Q: The target is a Bacillales transcription regulator containing a PadR N-terminal domain: MSIQIVILGLLKEKEYHPYEMKKVILEHKWDQLFPVTDGNLYHAIRKLEKHKWIQAEKQEQVNNRPNRTVYQITDEGKHQLSEEIIEVFKKRMPEPRSLYPALLFIESPEIPAASEHIKAWISELKAESELQHDYQSVIPNLIQEHYKGLNEFYMNWFMKILQALEEKK

The starting design is an 86-residue minibinder: GVENMNPTEMKLYRVYLRYLARVRRIGRERDISAAPEEAREVFAQTIKYGNEAERTGDIDPYFVDAMMMDIVKFLDLIGDDEVDDD

In silico complex, binder last:
């Protein structure tokens, strides 16, 4: 789940209330890059807490209001974050934007495994782009043209990602 | 206390209190068949009111956090663990 990577990634840097994490997502326009809703944020926080990947630090109740809760990442949560990042690249989801949370939070420990998966993905896209068919019809041939163009764009994009990851290593 | 809430926070808190009263009633009567739908409806209303009040600056956003986490914990306790993308 892409929202889990964002939560763990933010909490790796510092403690946050849920609202503060929502503010960071909006300030960076990440809600425009990948699906994030208020509903899936709060559900994901609860799920991560149940797994003990994050933990709540309760604050004293003020004026009979519900408690304000600050969350922090655990050691198990840091390990899970690393595994989730690598798994995103291993899955090779057909929609490359599913990679955005993993790319935003990848660090040196994850780079070797993620890079191997990206290289294999580039090879797969290249093989798919070498398949050519004349459908003898305008619309089907335009669809093929668009598909091959997307594959070429993603191959070039992944090559740039690999270079950036090598420099970050 | 309630004496420290503005009128918008008070409206949202009343929605939350009605939710708590319904949940408590369901628990006493052991009829939990409708609880997930009712909790999801209050969850959606809390988001809607919270977003509207937040846009106008009329509510403490940490108050919304606390209510949302309480509702999510209840949904988890009754076994409704469908994490929907909305």
């Amino acid at each position: 789940m892409s929202i889990q990577i964002v939560i763990l990634g933010l909490l790796k840097e510092k403690e946050y209330h849920p609202y503060e994490m929502k503010k960071v997502i909006l300030e960076h326009k990440w809600d425009q890059l990948f699906p994030v809703t208020d509903g899936n944020l709060y559900h994901a926080i609860r799920k991560l807490e149940k797994h003990k990947w994050i933990q709540a630090e309760k604050q004293e109740q003020v004026n009979n209001r519900p408690n304000r809760t600050v969350y922090q990442i655990t050691d198990e949560g840091k390990h899970q974050l690393s595994e989730e990042i690598i798994e995103v690249f291993k899955k090779r989801m057909p929609e490359p934007r599913s990679l955005y949370p993993a790319l935003l939070f990848i660090e040196s420990p994850e780079i070797p495994a993620a890079s191997e998966h990206i290289k294999a993905w580039i090879s797969e896209l290249k093989a798919e782009s070498e398949l050519q068919h004349d459908y003898q019809s305008v619309i089907p041939n335009l669809i093929q043209e668009h598909y091959k163009g997307l594959n070429e764009f993603y191959m070039n994009w992944f090559m740039k990602i690999l270079q950036a990851l090598e420099e970050k290593k | 206390g309630v004496e420290n809430m503005n009128p918008t926070e008070m409206k949202l808190y009343r929605v939350y209190l009605r939710y708590l009263a319904r949940v408590r009633r369901i628990g006493r009567e052991r009829d939990i068949s409708a609880a997930p739908e009712e909790a999801r409806e209050v969850f959606a209303q809390t988001i809607k009111y919270g977003n509207e009040a937040e846009r106008t600056g009329d509510i403490d956003p940490y108050f919304v956090d606390a209510m949302m986490m309480d509702i999510v914990k209840f949904l988890d306790l009754i076994g409704d663990d469908e994490v929907d993308d909305d």

Where do they meet?

A: The site includes the target's helical residues Pro18, Tyr19, Lys22, Leu26 and much of the stretch from Asp38 to Lys50, along with a loop running from Asn64 to Arg68. The binder's third helix supplies most of the starting contacts. All structures and outcomes here are computed predictions, not laboratory measurements.

Q: How does the candidate D60N+V72R+D85N fare?

A: Binder Asp60 forms salt bridges with target Arg65 and Arg68, while binder Val72 rests against target Tyr42 and His43. The binder's Asp85 grazes target Thr37 and Asn40. The candidate scores below the starting design, which remains the working design. Its placement is too uncertain to read contacts from. Lost charge pairing or a bulky arginine could be responsible, but the mutations cannot be separated.

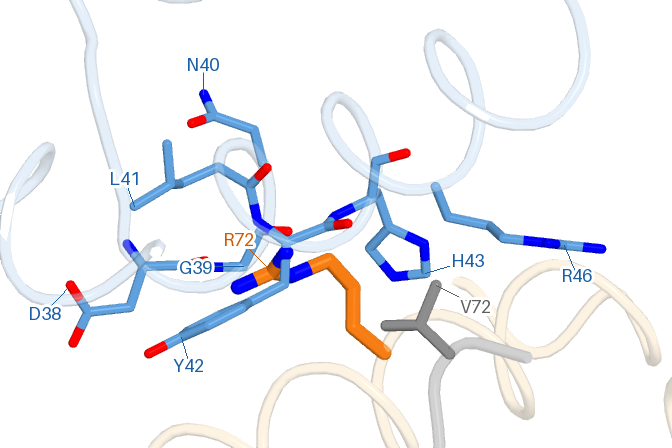
V72R is overlaid on the earlier pose near target Tyr42, His43 and Arg46, with the old side chain gray, the new one orange and target residues blue. Dashes in these pictures mark polar contacts in a single prediction; a bond that most other predictions lack is treated as absent in the text.

Q: What about Y62D?

A: Binder Tyr62, in the third helix, lies against target His17 and Arg68 and hydrogen-bonds to target Glu20. The mutation is expected to help greatly, and it enters the working design. Asp62 forms a salt bridge with target Arg68, and the pose shifts. In the binder's first helix, Thr8 now meets target Leu26, while Glu9 and Leu12 meet target Tyr19. Binder Asn4 and Glu9 let go of target Arg65, and binder Phe43 leaves target Gly39. A small acid probably complements the arginine and lets the binder settle differently.

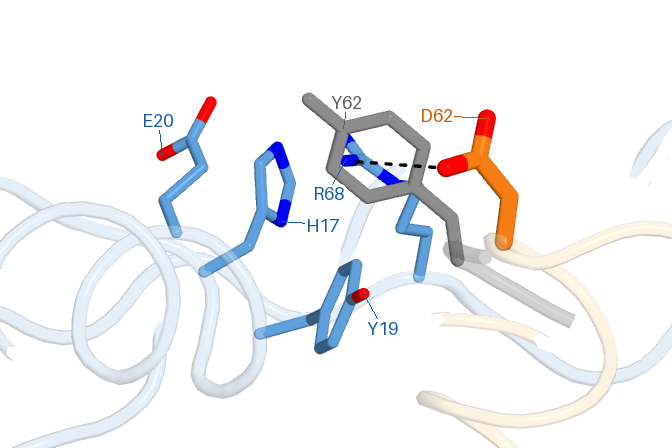
Y62D is shown with target His17, Tyr19, Glu20 and Arg68.

Q: And D85Q, in the binder's tail?

A: In the shifted pose, binder Asp85 touches target Thr37 and hydrogen-bonds to it. This candidate scores far below the working design, and no reliable pose emerges. Glutamine can also hydrogen-bond, so the missing charge or extra length may be the trouble.

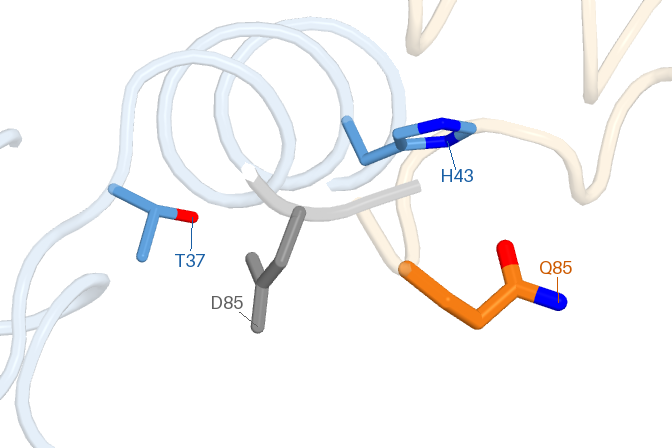
D85Q is overlaid on the earlier pose near target Thr37 and His43.

Q: What happens with Y49R+D85G+D86K?

A: Binder Tyr49, in the second helix, hydrogen-bonds to target Gln61 and lies along target Asn64, Arg65 and Pro66. The binder's Asp85 holds target Thr37, while its Asp86 has no lasting partner. Together the mutations are expected to hurt badly. None of the new residues keeps a consistent contact, and binder Phe63 loses target Arg65. Arginine may be a poor substitute for a ring beside that positively charged loop, though the tail changes could matter as much.

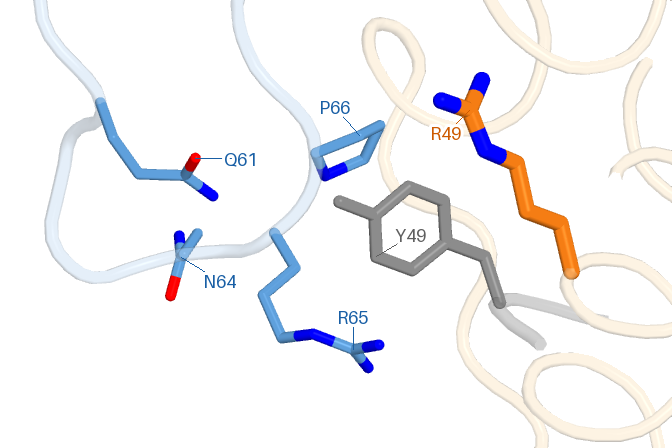
Y49R is shown with target Gln61, Asn64, Arg65 and Pro66.

Q: How does E82Q compare?

A: Glu82, in the binder's tail, only brushes target His43. The candidate scores well below the working design and cannot be placed with confidence. So faint a contact does not explain the drop, though the tail's negative charge may count.

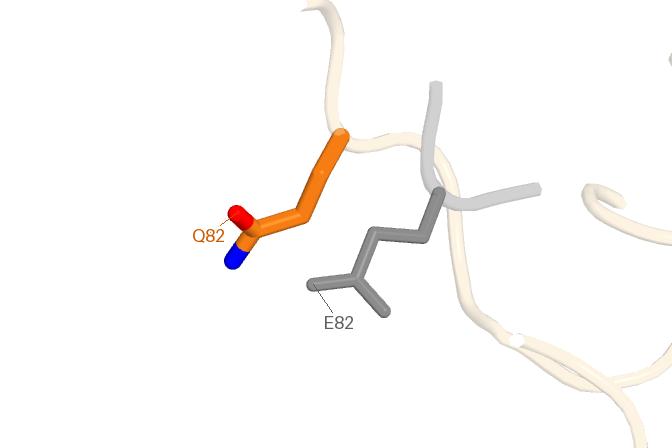
E82Q is shown with no target residue near enough to draw.

Q: What does D81V do?

A: Binder Asp81 makes a backbone hydrogen bond to target His43. Valine here is expected to hurt severely, and the pose becomes uncertain. The backbone groups are still there, so perhaps the branched side chain alters the tail's shape, or the acid is missed.

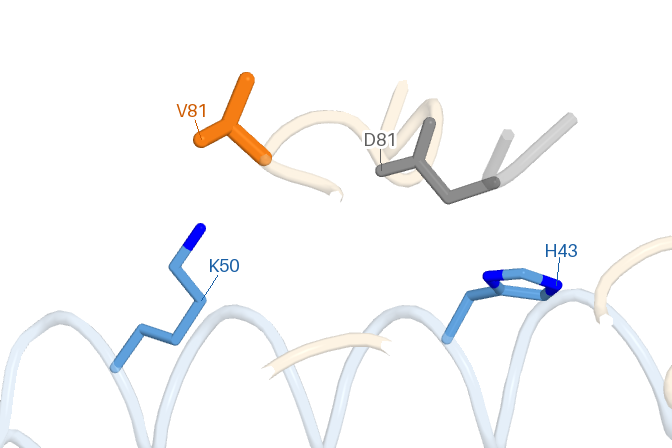
D81V is overlaid on the earlier pose near target His43 and Lys50.

Q: What about T8I+Y49I+M69T?

A: Binder Thr8 touches target Tyr19 and Leu26, and binder Tyr49 lines the target's Asn64–Pro66 loop. In the third helix, binder Met69 nestles among target Pro18, Tyr42 and Ile45. The combination scores far below the working design, without a dependable pose. Threonine may be too short and polar to fill methionine's hydrophobic niche, but that mutation is not tested alone.

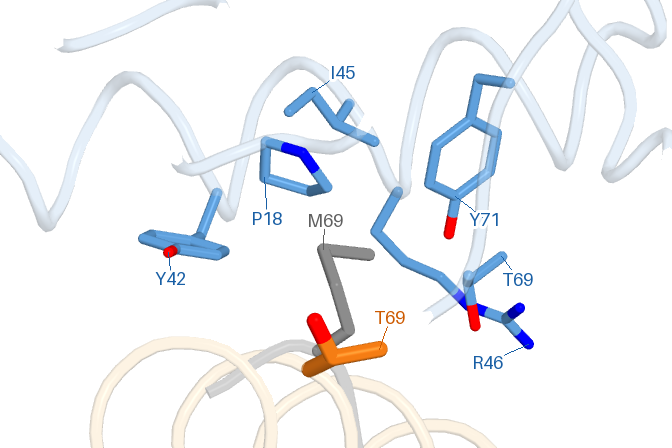
M69T is shown with target Pro18, Tyr42, Ile45, Arg46 and Tyr71.

Q: And T8I+Y49D+V83D?

A: Besides changing the same two binder residues, Thr8 and Tyr49, this replaces the tail's Val83, which sits against target Gly39, Asn40 and His43. It is expected to hurt a great deal, and the binder's position is unresolved. Losing the ring or putting a charge into valine's contact could each be costly. Every candidate that replaces Tyr49 carries other mutations, so its importance remains an inference.

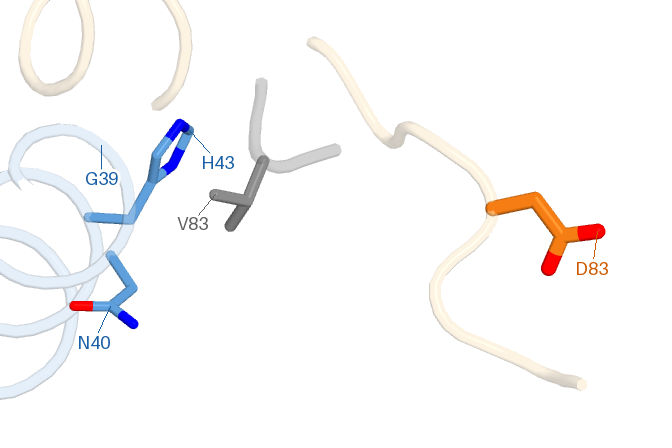
V83D is overlaid on the earlier pose near target Gly39, Asn40 and His43.

Q: How does V72Y fare?

A: Binder Val72 fits against target Tyr42, His43 and Arg46. With tyrosine, the candidate scores far below the working design. The new ring touches target Gly39, Tyr42 and His43 and hydrogen-bonds to the Gly39 backbone, and binder Asp81 gains contact with target His43. However, the binder's own Tyr19 loses target His43, and binder Asp85 loses its hydrogen bond to target Thr37. A large side chain here probably disturbs neighboring contacts, which would also fit the earlier arginine result.

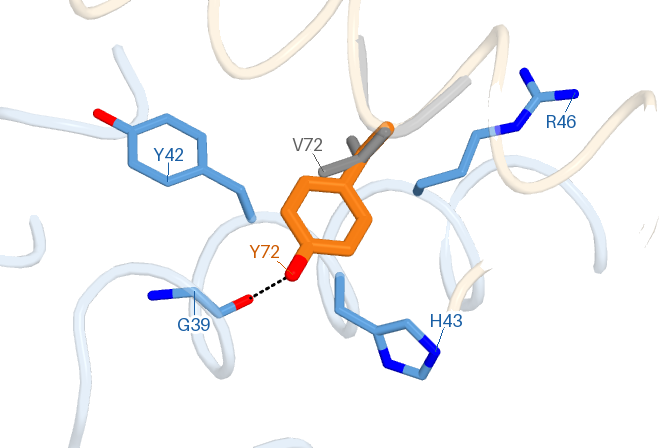
V72Y is shown with target Gly39, Tyr42, His43 and Arg46.

Q: What about K73R?

A: Lys73, in the binder's third helix, lightly touches target Arg46. The swap is expected to hurt substantially, and it leaves no trustworthy pose. Both side chains are positive, so charge alone is no explanation. Arginine's broader tip may fit poorly beside another arginine.

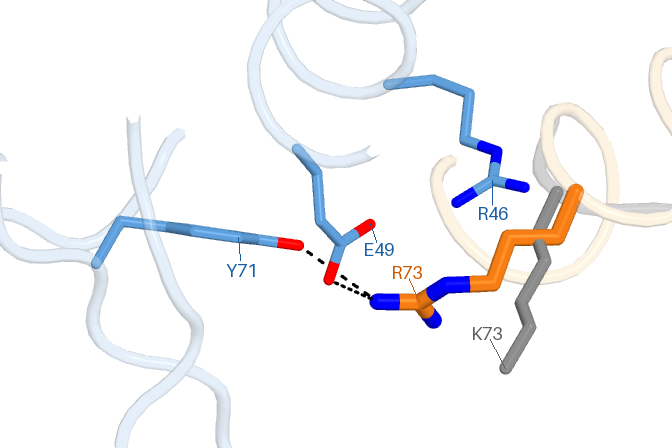
K73R is shown with target Arg46, Glu49 and Tyr71.

Q: And K48H?

A: Lys48, in the binder's second helix, just reaches target Asn64. This candidate scores far below the working design, with its placement in doubt. That marginal contact offers no clear reason.

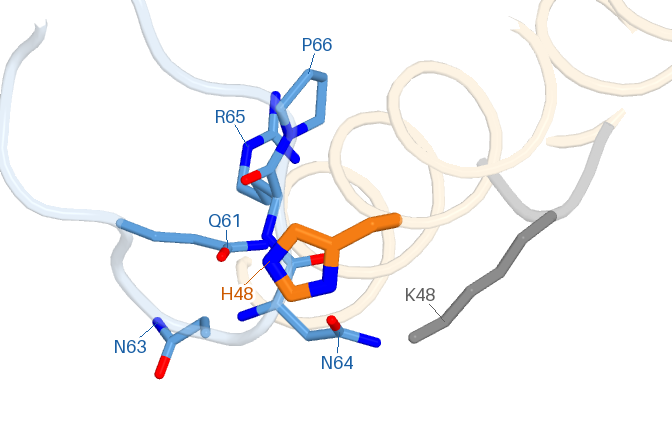
K48H is overlaid on the earlier pose near target Asn64, Arg65 and Pro66.

Q: What happens with V15T+Q45K+P61I?

A: Val15, in the binder's first helix, skims target Asp38 and Gly39. Neither Gln45 in its second helix nor Pro61 at the start of its third has a stable target partner. The candidate scores above the working design and replaces it, carrying all three mutations forward with Y62D. Binder Thr15 touches and hydrogen-bonds to target Asp38, binder Ile61 leans on target Tyr19, and binder Met69 gains target Tyr71. The binder's Lys45 stays out of steady contact. A hydroxyl beside an acid and a hydrocarbon beside a ring are both plausible gains, but neither is isolated.

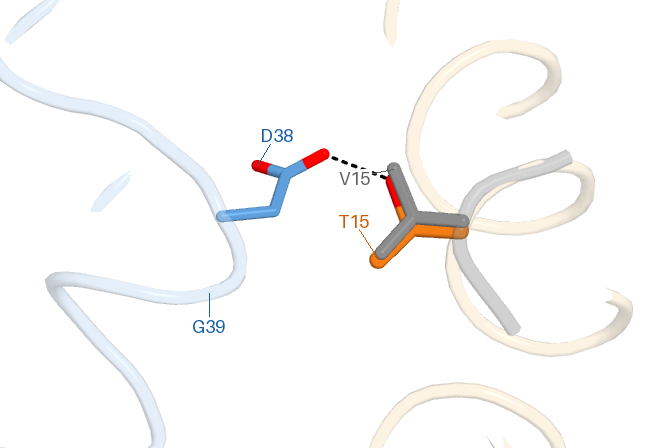
V15T is shown with target Asp38 and Gly39.

Q: How does D84E compare?

A: Asp84, in the binder's tail, only grazes target Gly39. The candidate scores about level with the working design and is not kept. Glutamate makes the same faint contact, while binder Lys11 comes near the like-charged target Lys22. This peripheral position seems to accept either acid.

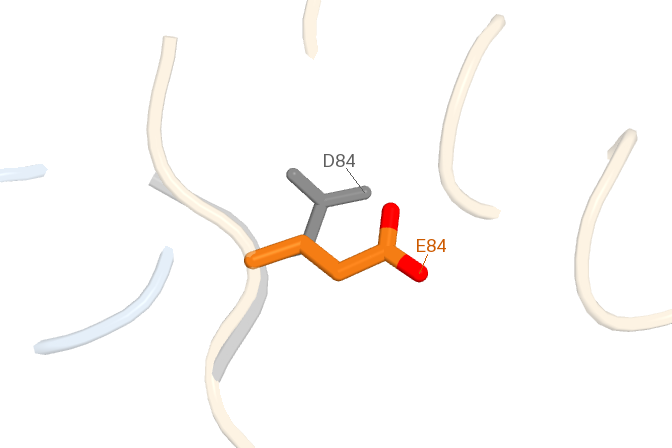
D84E is shown with no target residue within drawing range.

Q: What about E9Q+D65E+D85E?

A: Binder Glu9 touches target Tyr19, and binder Asp85 hydrogen-bonds to target Thr37. In the third helix, binder Asp65 sits against target Pro18, Tyr19 and Tyr42, hydrogen-bonding to the Tyr19 backbone and to Tyr42. These mutations are expected to hurt, so the working design stays. The binder's Gln9 and Glu85 preserve their contacts, but its Glu65 loses the hydrogen bond to target Tyr42. Binder Leu12 leaves target Tyr19, binder Thr15 loses its hydrogen bond to target Asp38, and binder Thr8 gains target Lys22. Aspartate's shorter reach may suit position 65, although the other mutations could contribute.

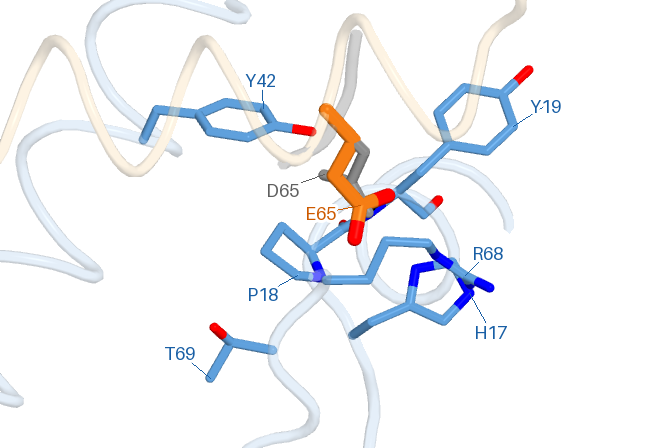
D65E is shown with target Pro18, Tyr19, Tyr42 and Arg68.

Q: And N6T+T8D+T46I?

A: Binder Asn6 brushes target Tyr19, binder Thr8 touches target Tyr19 and Leu26, and binder Thr46 has no regular partner. The set is expected to make little difference and is not adopted. The binder's Thr6 still brushes target Tyr19, its Asp8 keeps only target Leu26, and its Ile46 remains without a partner. Binder Thr15 loses its hydrogen bond to target Asp38, suggesting that this bond is not essential.

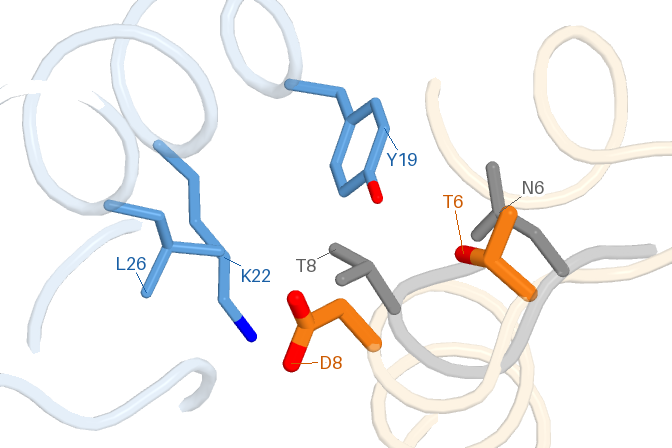
T8D and N6T are shown with target Tyr19, Lys22 and Leu26.

Q: Which design comes out best overall?

A: The one carrying V15T+Q45K+P61I+Y62D scores far above the start, and its interface is predicted with confidence. Its sequence is: GVENMNPTEMKLYRTYLRYLARVRRIGRERDISAAPEEAREVFAKTIKYGNEAERTGDIDIDFVDAMMMDIVKFLDLIGDDEVDDD

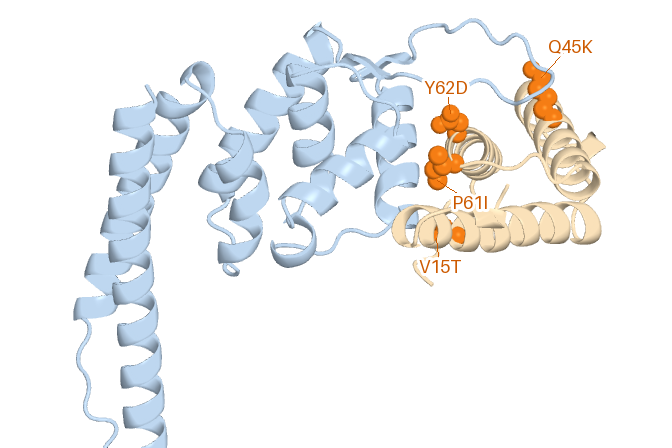
The final complex is shown with the target pale blue, the binder pale orange and side chains that differ from the start as orange spheres.

Q: What does this target want from a binder?

A: The predictions favor acids facing the target's basic residues. Binder Asp62 pairs with target Arg68, the best-supported gain. The binder's Asp58 and Asp60 pair with target Arg65, and its Asp76 with target Arg46 and Lys50.

In the middle, they favor a short acid at binder position 65, hydrogen-bonding to target Tyr42 and the Tyr19 backbone, amid hydrophobic side chains. Binder Leu12 and Ile61 meet target Tyr19, while binder Met68, Met69 and a compact Val72 gather around target Tyr42. At the edges, the binder's aromatic Tyr49 and Phe63 line target Arg65 and Pro66, and its Tyr19 meets target His43. Binder Lys11 and Thr15 offer charge and a hydroxyl to target Asp38, though several of these roles rest on modelled contacts alone.

The predictions disfavor bulk at binder position 72, arginine at 73, histidine at 48 and neutral replacements for the tail's Asp81, Glu82 or Asp85, even where the original contact looks faint.